# Nanobody variants against a Haloarcula PUA domain-containing protein

The target was a PUA domain-containing protein from Haloarcula: MSDDEFRGLRRAADYQFGGGGGTALFAGADALDVTHTSSGRPRQIHTTDGRVATYGDDGRFRLGLAGGSRLLDAFDAPRHRVVVGDESEPFIREGRNAFAKFVQSADSALRPGDEALVVHEDGTLLAVGRAELPGSGMDDFETGMAVKVRQGAEK

The starting nanobody, numbered sequentially along its chain, was: QVQLQESGGGLVQPGGSLRLSCAASGFTLSEYYMSWVRQAPGEGREWVSSIRTDGSSTYYADSVKGRFTIARDNVKNTLYLLMDSLKSDDTAVYYCARYDFTDPDTLTEYWGQGTQVTVSS

Structure prediction before any mutation:
């Protein structure tokens, strides 16, 4: 993957996730495997640990677990996080959606459509997905899907 | 029609034991995640314990670990909560609940009527 392509990906990630996001997601560039669309545009970024992200046609990343883990390490709580407890942890790890009744707290800056890190109270990553509710007041909802889970961290 | 009916509550002294039952009808209990949730007077609902469909994966709130045991009897279609070493803080109405994830976009919840547990000297 060319230096120009990496620079573009890092800038897009910084825009989406905040300063430092691109460095976090694409650290260790020599170990990253990037697939491309038929038109030559980056599509998926992987490590030996799994998928970092899918780069959408809209210029936004959809996280895999490896990408979620990298962002978790790079950004302090509460950034990007939706926190759940023991009751829902096994469901979330299996890849089921995180429903609002199970949310204990969330990054108040999350907006519907943003990528979210579903974490346990102890900080462990449980899943990655798309926020469906605003982070501000997310713990006040009794019903509805808070995060549409893309990938759960099984076991 | 899905129905859950709790029983086995009552008045007990600190250090005592109770077994709560939740009789399920209208569905096969072992096909669903089942939970016990309690509510003390003037408090929100507090999750207590859950059992997964495999019957061996059980989960407990920290406040009850080591004292409570969730179990089920698939023949009787009944969920149990075995409560030992009861404390005054365990005083609450105890509900069994079924969570249904069949529609991935919607959480459907079924609740019983609850059974009162009172722990006092």
């Amino acid at each position: 993957m060319s230096d120009d392509e990496f620079r573009g990906l890092r800038r897009a990630a910084d825009y989406q996730f905040g300063g430092g996001g691109g460095t976090a997601l694409f650290a260790g560039a020599d170990a990253l495997d990037v697939t491309h669309t038929s038109s030559g545009r980056p599509r998926q970024i992987h490590t030996t640990d799994g998928r970092v992200a899918t780069y959408g046609d809209d210029g936004r990343f959809r996280l895999g677990l490896a990408g979620g883990s990298r962002l978790l390490d790079a950004f302090d709580a509460p950034r990007h996080r939706v926190v759940v407890g023991d009751e829902s942890e096994p469901f979330i790890r299996e890849g089921r959606n995180a429903f609002a009744k199970f949310v204990q707290s969330a990054d108040s800056a999350l907006r519907p459509g943003d990528e979210a890190l579903v974490v346990h109270e102890d900080g462990t990553l449980l899943a990655v997905g798309r926020a469906e509710l605003p982070g501000s007041g997310m713990d006040d909802f009794e019903t509805g899907m808070a995060v549409k889970v893309r990938q759960g961290a099984e076991k | 029609q899905v129905q859950l009916q709790e029983s086995g509550g009552g008045l007990v002294q600190p250090g005592g034991s109770l077994r709560l039952s939740c009789a399920a009808s209208g569905f096969t209990l072992s096909e669903y995640y089942m939970s016990w949730v309690r509510q003390a007077p003037g408090e929100g609902r507090e999750w207590v314990s859950s059992i997964r469909t495999d019957g061996s994966s059980t989960y407990y709130a920290d406040s009850v670990k080591g004292r409570f045991t969730i179990a089920r009897d698939n023949v009787k279609n009944t969920l149990y909560l075995l409560m030992d070493s009861l404390k005054s803080d365990d005083t609450a109405v105890y509900y069994c609940a079924r969570y249904d994830f069949t529609d991935p976009d919607t959480l459907t919840e079924y609740w019983g009527q609850g059974t009162q547990v009172t722990v006092s000297s």

Every structure and outcome here was computed rather than measured, with each effect judged from a predicted interface.

1. The first candidate, S50N+R52K, ranked about the same as the starting design. In the binder's CDR2, Ser50 had made no steady contact, whereas Asn50 hydrogen-bonded to the backbone of target Glu87. Lys52 kept the positive charge of Arg52 and its salt bridge to target Glu94. Meanwhile, binder Tyr99 stopped packing against Glu87, which may have offset the new bond. The starting design remained the incumbent, the best so far.

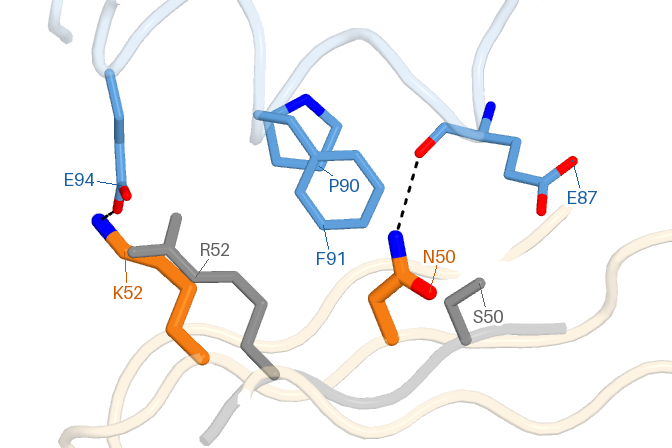
S50N+R52K is shown with target Glu87, Pro90, Phe91 and Glu94, with old side chains in gray, new ones in orange and target residues in blue. Each close-up shows one of several predicted models, with close polar atoms joined by dashes; the text follows the consensus of the predictions, so the two can differ.

2. With T53E, the nanobody was predicted to bind more tightly. Thr53 in CDR2 had lacked a steady partner, but the longer, negatively charged glutamate formed a salt bridge with target Arg96. This was the only replacement, so the new charge pair was the likely source of the gain. The candidate became the incumbent, and Glu53 was carried forward.

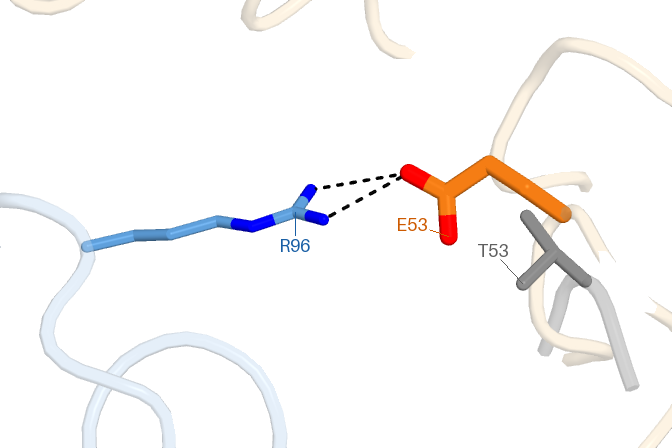
T53E is shown beside target Arg96.

3. Y59D+E109D ranked far worse and was set aside. In the incumbent, Tyr59 of CDR2 rested on target Pro90, while Glu109 of CDR3 lay against target Lys101 and formed a salt bridge with it. The candidate could not be placed reliably on the target, so its contacts were unknown. Losing the aromatic ring, shortening the acid's reach, or both could have been responsible.

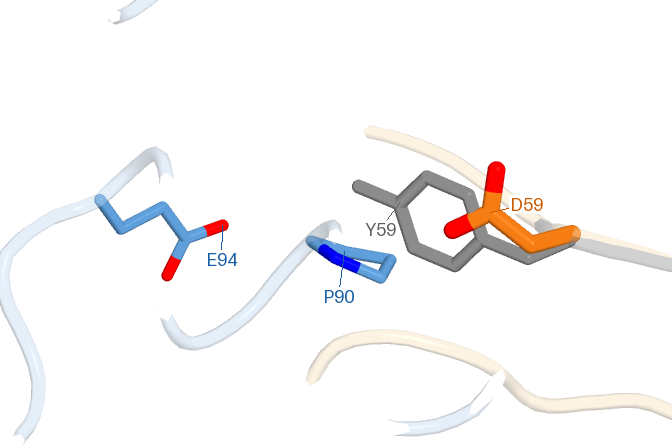
Y59D is shown near target Pro90 and Glu94, with the variant laid onto the earlier design's pose.

4. L107A left the ranking essentially unchanged. Leu107 in CDR3 had packed against target Phe99, Lys101 and Phe102, whereas alanine made a backbone hydrogen bond to that lysine. Elsewhere, binder Arg45 gained a salt bridge to target Glu87, binder Trp47 met target Pro90, and binder Asp62 no longer sat near the like charge of target Asp86, although binder Pro104 lost its backbone bond to target Asn97. These shifts may together have compensated for the smaller side chain. The incumbent kept its leucine.

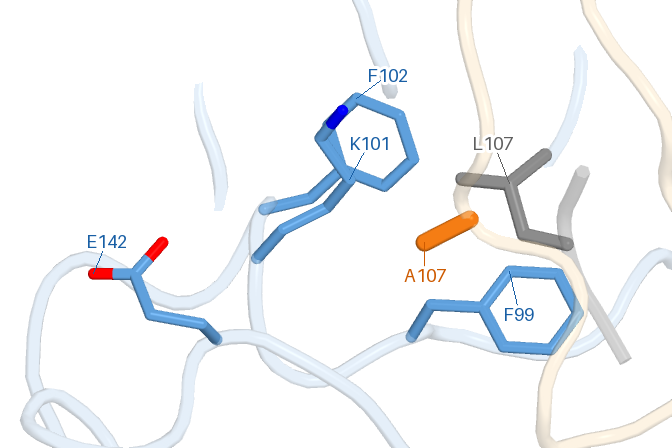
L107A is shown with target Phe99, Lys101, Phe102 and Glu142.

5. The pair Y33A+L107F was predicted to destabilize the complex severely, and no dependable binding arrangement emerged. It removed the CDR1 ring that had leaned on target Phe91, and put a bulkier, rigid ring where binder Leu107 had met target Phe99, Lys101 and Phe102. A gap at one site and crowding at the other were both plausible, but their effects could not be separated.

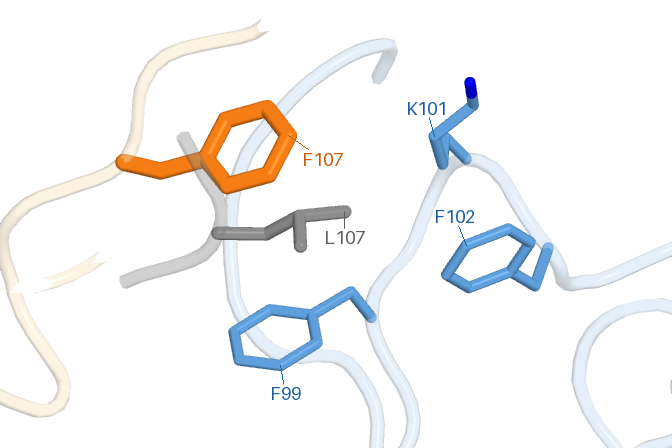
L107F is overlaid on the earlier design's pose, beside target Phe99, Lys101 and Phe102.

6. Next came P104I+L107Y, which ranked far below the incumbent. Binder Pro104 had made a backbone hydrogen bond to target Asn97, and Leu107 had covered the patch around target Phe99 and Phe102. The new contacts were too uncertain to interpret. Proline restricts the backbone, so its removal may have loosened CDR3, while tyrosine may have fitted poorly in the leucine's space.

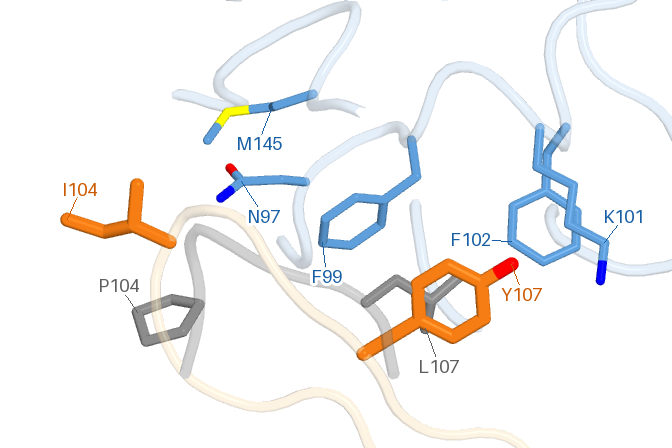
P104I+L107Y is shown with target Asn97, Phe99, Lys101, Phe102 and Met145.

7. The F101M candidate was predicted to bind about as tightly as the incumbent, which stayed in place. Phe101 in the binder's CDR3 had nestled against target Phe91, Arg96 and Phe99, and methionine reached the same residues. An aromatic ring therefore seemed dispensable here, provided that a sizeable nonpolar side chain took its place.

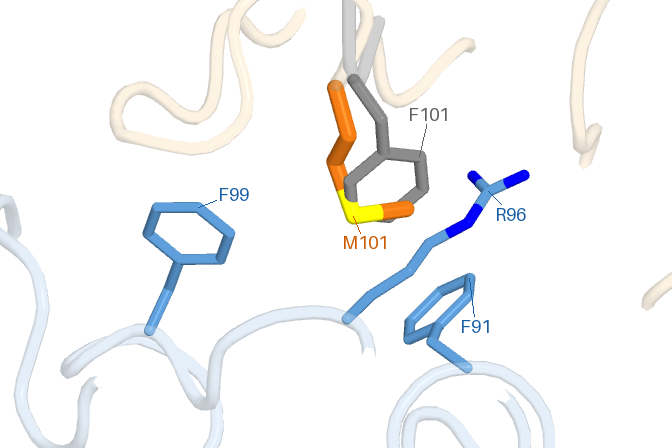
F101M is shown among target Phe91, Arg96 and Phe99.

8. At the same position, F101K was predicted to bind far more weakly, and the model found no convincing placement for it. Lysine resembles methionine in length and flexibility, but ends in a positive charge. That charge would have sat among target Phe91, Phe99 and the already positive Arg96. The contrast suggested that nonpolar character mattered more at this site than exact shape.

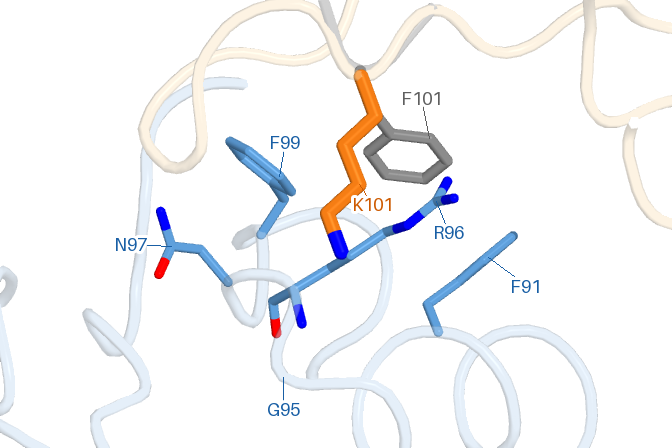
F101K is laid onto the earlier design's pose, near target Phe91, Arg96 and Phe99.

9. D105F ranked worse, so the aspartate stayed. Both the old and new side chains at this CDR3 position lay against target Met145. Binder Leu107 lost its packing against target Lys101, while binder Arg52 gained packing against target Glu94. Phenylalanine is ordinarily a good neighbor for methionine, and the contacts did not clearly explain the decline, although the ring may have disturbed the loop.

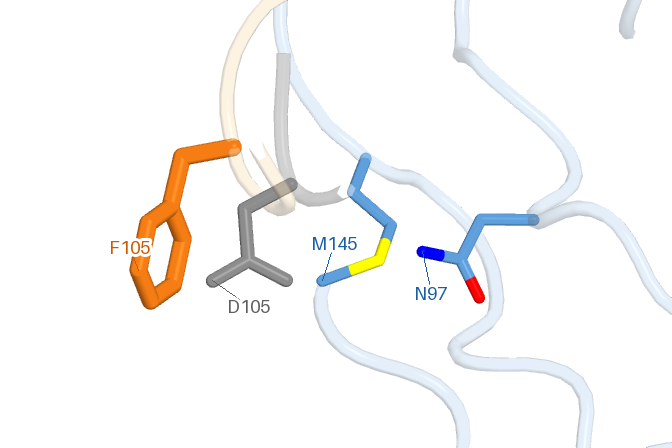
D105F is shown beside target Asn97 and Met145.

10. Y33W+T106V was predicted to stabilize the complex. Binder Tyr33 had packed against target Phe91, and the broader tryptophan ring covered target Pro90 as well. Binder residue 106 only grazed target Phe99, whether threonine or valine. The wider nonpolar contact was the more obvious explanation, although neither replacement was tested alone. Both entered the new incumbent, in which binder Arg52 now sat close to another positive charge, target Arg96.

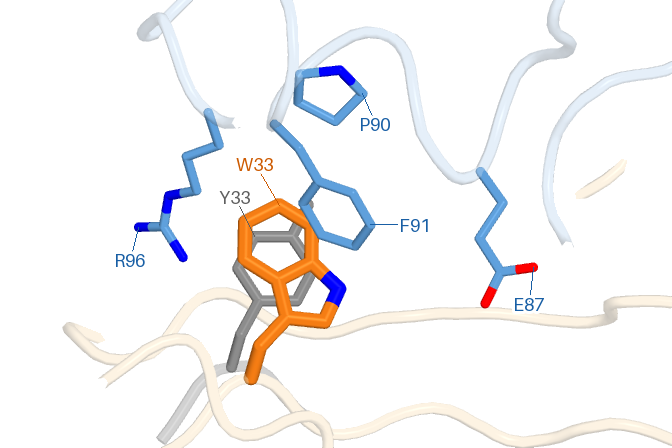
Y33W is shown with target Glu87, Pro90, Phe91 and Arg96.

11. With L107T, the ranking became far worse, and the nanobody had no reliable position on the target. Losing the leucine's contacts with target Phe99, Lys101 and Phe102 could not be the whole reason, because the smaller alanine had been tolerated in an earlier incumbent. Threonine may instead have brought a hydroxyl into nonpolar surroundings, or its branching next to the backbone may have altered the shape of CDR3.

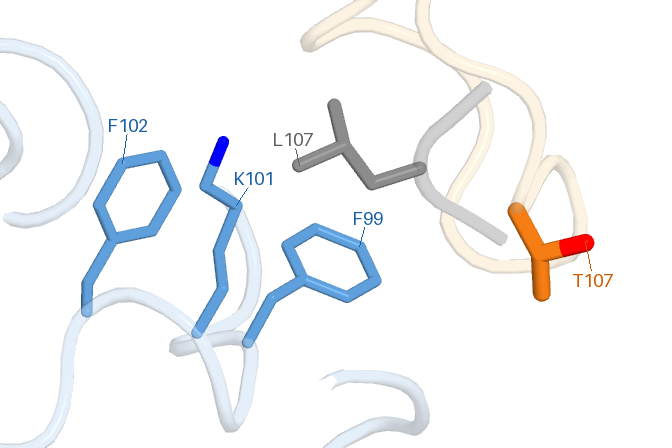
L107T is superimposed on the earlier design's pose, with target Phe99, Lys101 and Phe102.

12. The candidate carrying Y99N+L107Y was predicted to bind much more weakly. Binder Tyr99 in CDR3 had hydrogen-bonded to target Glu87 and packed against target Glu87, Phe91 and Phe102, a combined role that the short asparagine was unlikely to fill. No trustworthy structure showed what replaced those contacts. Because tyrosine also displaced Leu107 from its patch, as in candidate 6, the loss could not be assigned to Y99N alone.

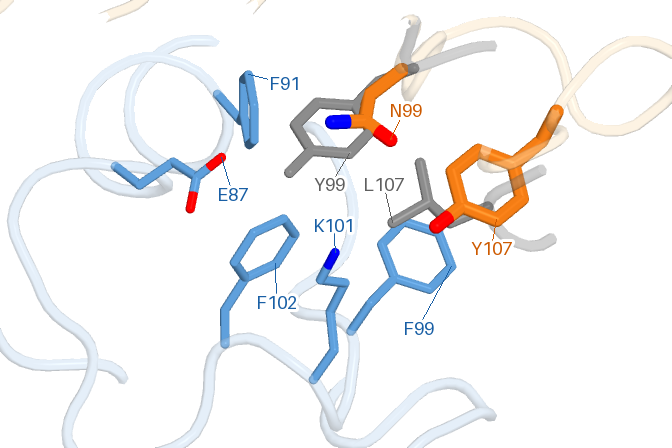
Y99N+L107Y is laid onto the earlier design's pose, with target Glu87, Phe91, Phe99, Lys101 and Phe102.

13. R52H+E109I ranked better and became the incumbent. Binder His52 hydrogen-bonded to target Glu94 in place of the arginine's salt bridge, and the close approach of like charges at target Arg96 disappeared. Binder Ile109 gave up the salt bridge to target Lys101 but still packed against it, while binder Leu107 ceased to. Relief of repulsion by the mostly neutral histidine, or a nonpolar fit along the lysine's carbon chain, may have outweighed the lost charge pairs.

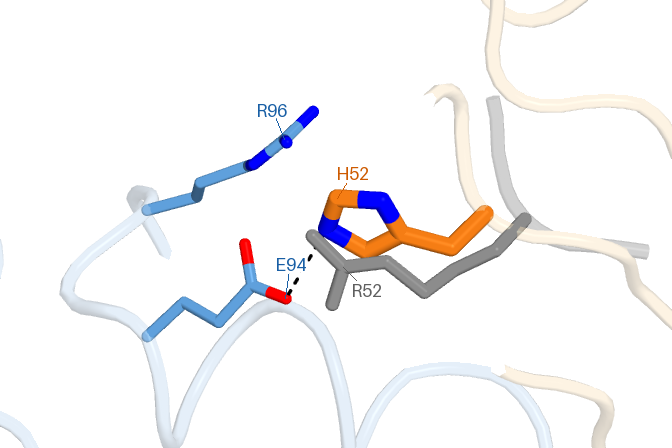
R52H is shown with target Glu94 and Arg96.

14. For E53S+D105Y, the prediction was weaker binding. Binder Ser53 had no steady partner, so the salt bridge to target Arg96 was gone. Binder Asp105 had only brushed target Asn97, Phe99, Met145 and Lys148, whereas tyrosine settled against Met145. Binder Tyr99 also gained contact with target Phe91. Either replacement could have hurt, since earlier single replacements had favored glutamate at 53 and disfavored an aromatic ring at 105.

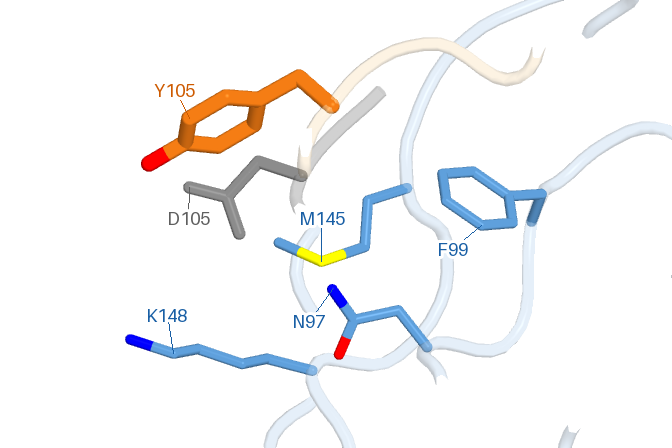
D105Y is shown near target Asn97, Phe99, Met145 and Lys148.

15. Y59D+P104R was predicted to destabilize the complex. Binder Arg104 preserved the proline's backbone hydrogen bond to target Asn97 and added a bond to the backbone of target Val149. Binder Asp59, however, scarcely reached target Pro90, where the tyrosine ring had rested. That lost packing was a plausible cause, consistent with candidate 3, though removing the proline could also have carried a cost.

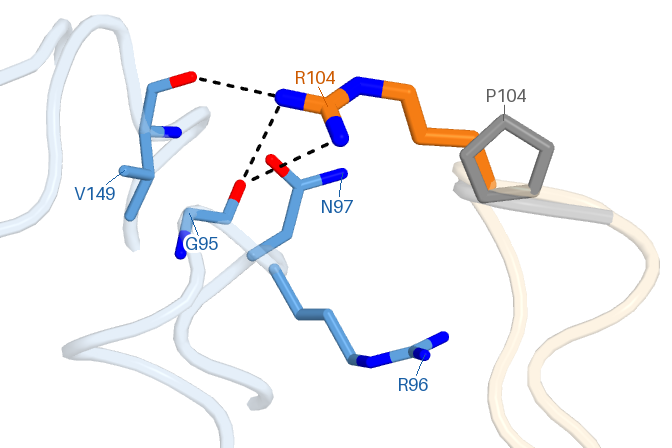
P104R is shown with target Gly95, Arg96, Asn97 and Val149.

16. H52T+Y59M, both in CDR2, ranked far worse. Threonine made no lasting contact where histidine had hydrogen-bonded to target Glu94, while methionine still lay against target Pro90 as tyrosine had. The visible loss thus pointed to a side chain too short at position 52. Still, a retained contact need not be an equally good one, so the methionine could have contributed.

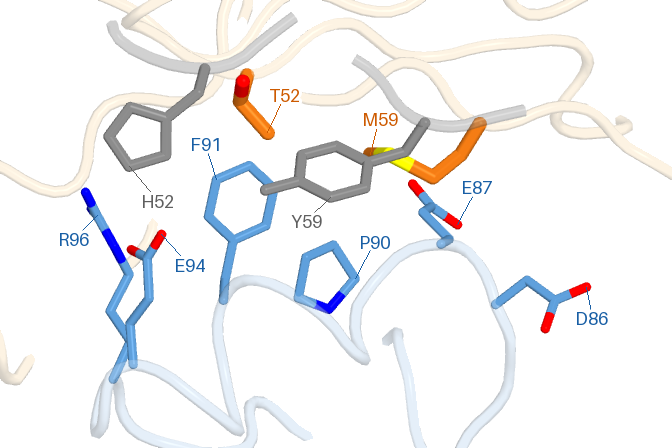
H52T+Y59M is shown with target residues including Pro90, Phe91, Glu94 and Arg96.

17. L107W was predicted to bind far more weakly. Binder Leu107 had contacted both target Phe99 and Phe102, but tryptophan kept only Phe99. Binder Pro104 also lost its backbone bond to target Asn97, and added packing between binder Tyr99 and target Phe91 did not make up the difference. The large ring probably fitted poorly and displaced the neighboring part of CDR3.

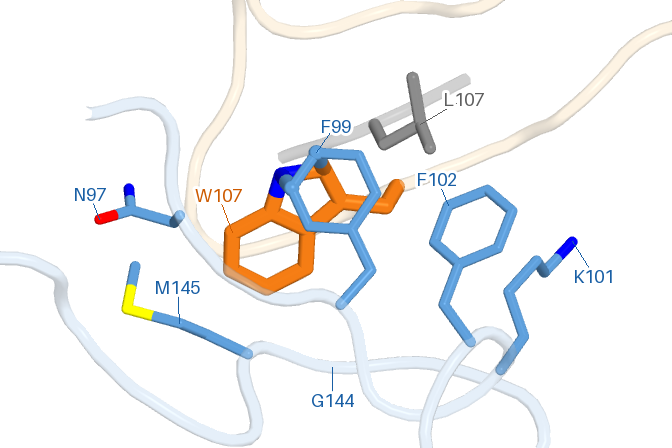
L107W is shown with target residues including Asn97, Phe99, Lys101 and Phe102.

18. W33Y+H52K ranked worse, leaving the incumbent in place. Returning binder position 33 to tyrosine kept the contact with target Phe91 but gave up target Pro90. Binder Lys52 packed against target Glu94 and formed a salt bridge in place of the histidine's hydrogen bond. The smaller ring, or the return of a positive charge to the region of target Arg96, may have cost more than that bridge supplied.

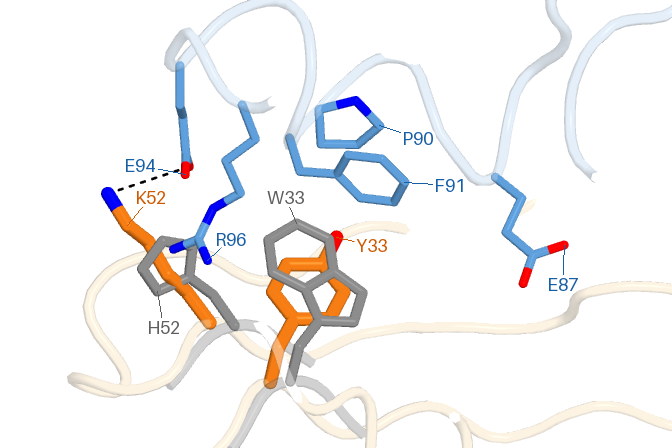
W33Y+H52K is shown with target Glu87, Pro90, Phe91, Glu94 and Arg96.

The best design overall was candidate 13, which carried Y33W+R52H+T53E+T106V+E109I, ranked far better than the start and had a confidently predicted interface. Its sequence was: QVQLQESGGGLVQPGGSLRLSCAASGFTLSEYWMSWVRQAPGEGREWVSSIHEDGSSTYYADSVKGRFTIARDNVKNTLYLLMDSLKSDDTAVYYCARYDFTDPDVLTIYWGQGTQVTVSS

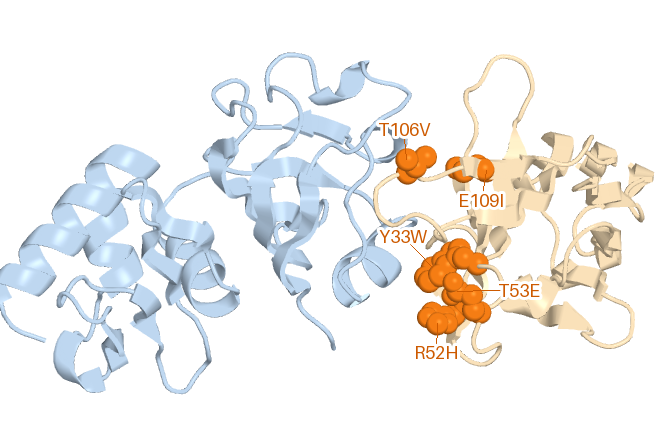
The whole final complex is shown with the target in pale blue, the binder in pale orange and the side chains that differ from the start as orange spheres.

Taken together, the predictions favored a binder that covered the target's Pro90, Phe91, Phe99 and Phe102 with nonpolar surfaces of the right size. In the best design, binder Trp33 spanned target Pro90 and Phe91, Tyr59 also rested on that proline, and Tyr99 combined packing against target Phe102 with a hydrogen bond to target Glu87. Those aromatic preferences came only from paired replacements. Single replacements gave clearer guidance: binder position 101 accepted phenylalanine or methionine, and position 107 accepted leucine or alanine. Framework Trp47 lay against target Asp86 and Glu87 but was never varied.

Around that core, the predictions favored glutamate at binder position 53, facing target Arg96. They also favored, as a pair, histidine at 52 to hydrogen-bond with target Glu94 and isoleucine at 109 to lie against target Lys101. Binder Pro104 supplied a backbone bond to target Asn97.

The clearest things to avoid in the binder were lysine at 101, threonine or tryptophan at 107, and phenylalanine at 105. Other aromatic rings at 105 or 107, aspartate at 59 and threonine at 52 appeared only in pairs that ranked lower. An extra hydrogen bond or salt bridge did not by itself ensure tighter predicted binding, and charges appeared to help only where they suited the neighboring target residues as well.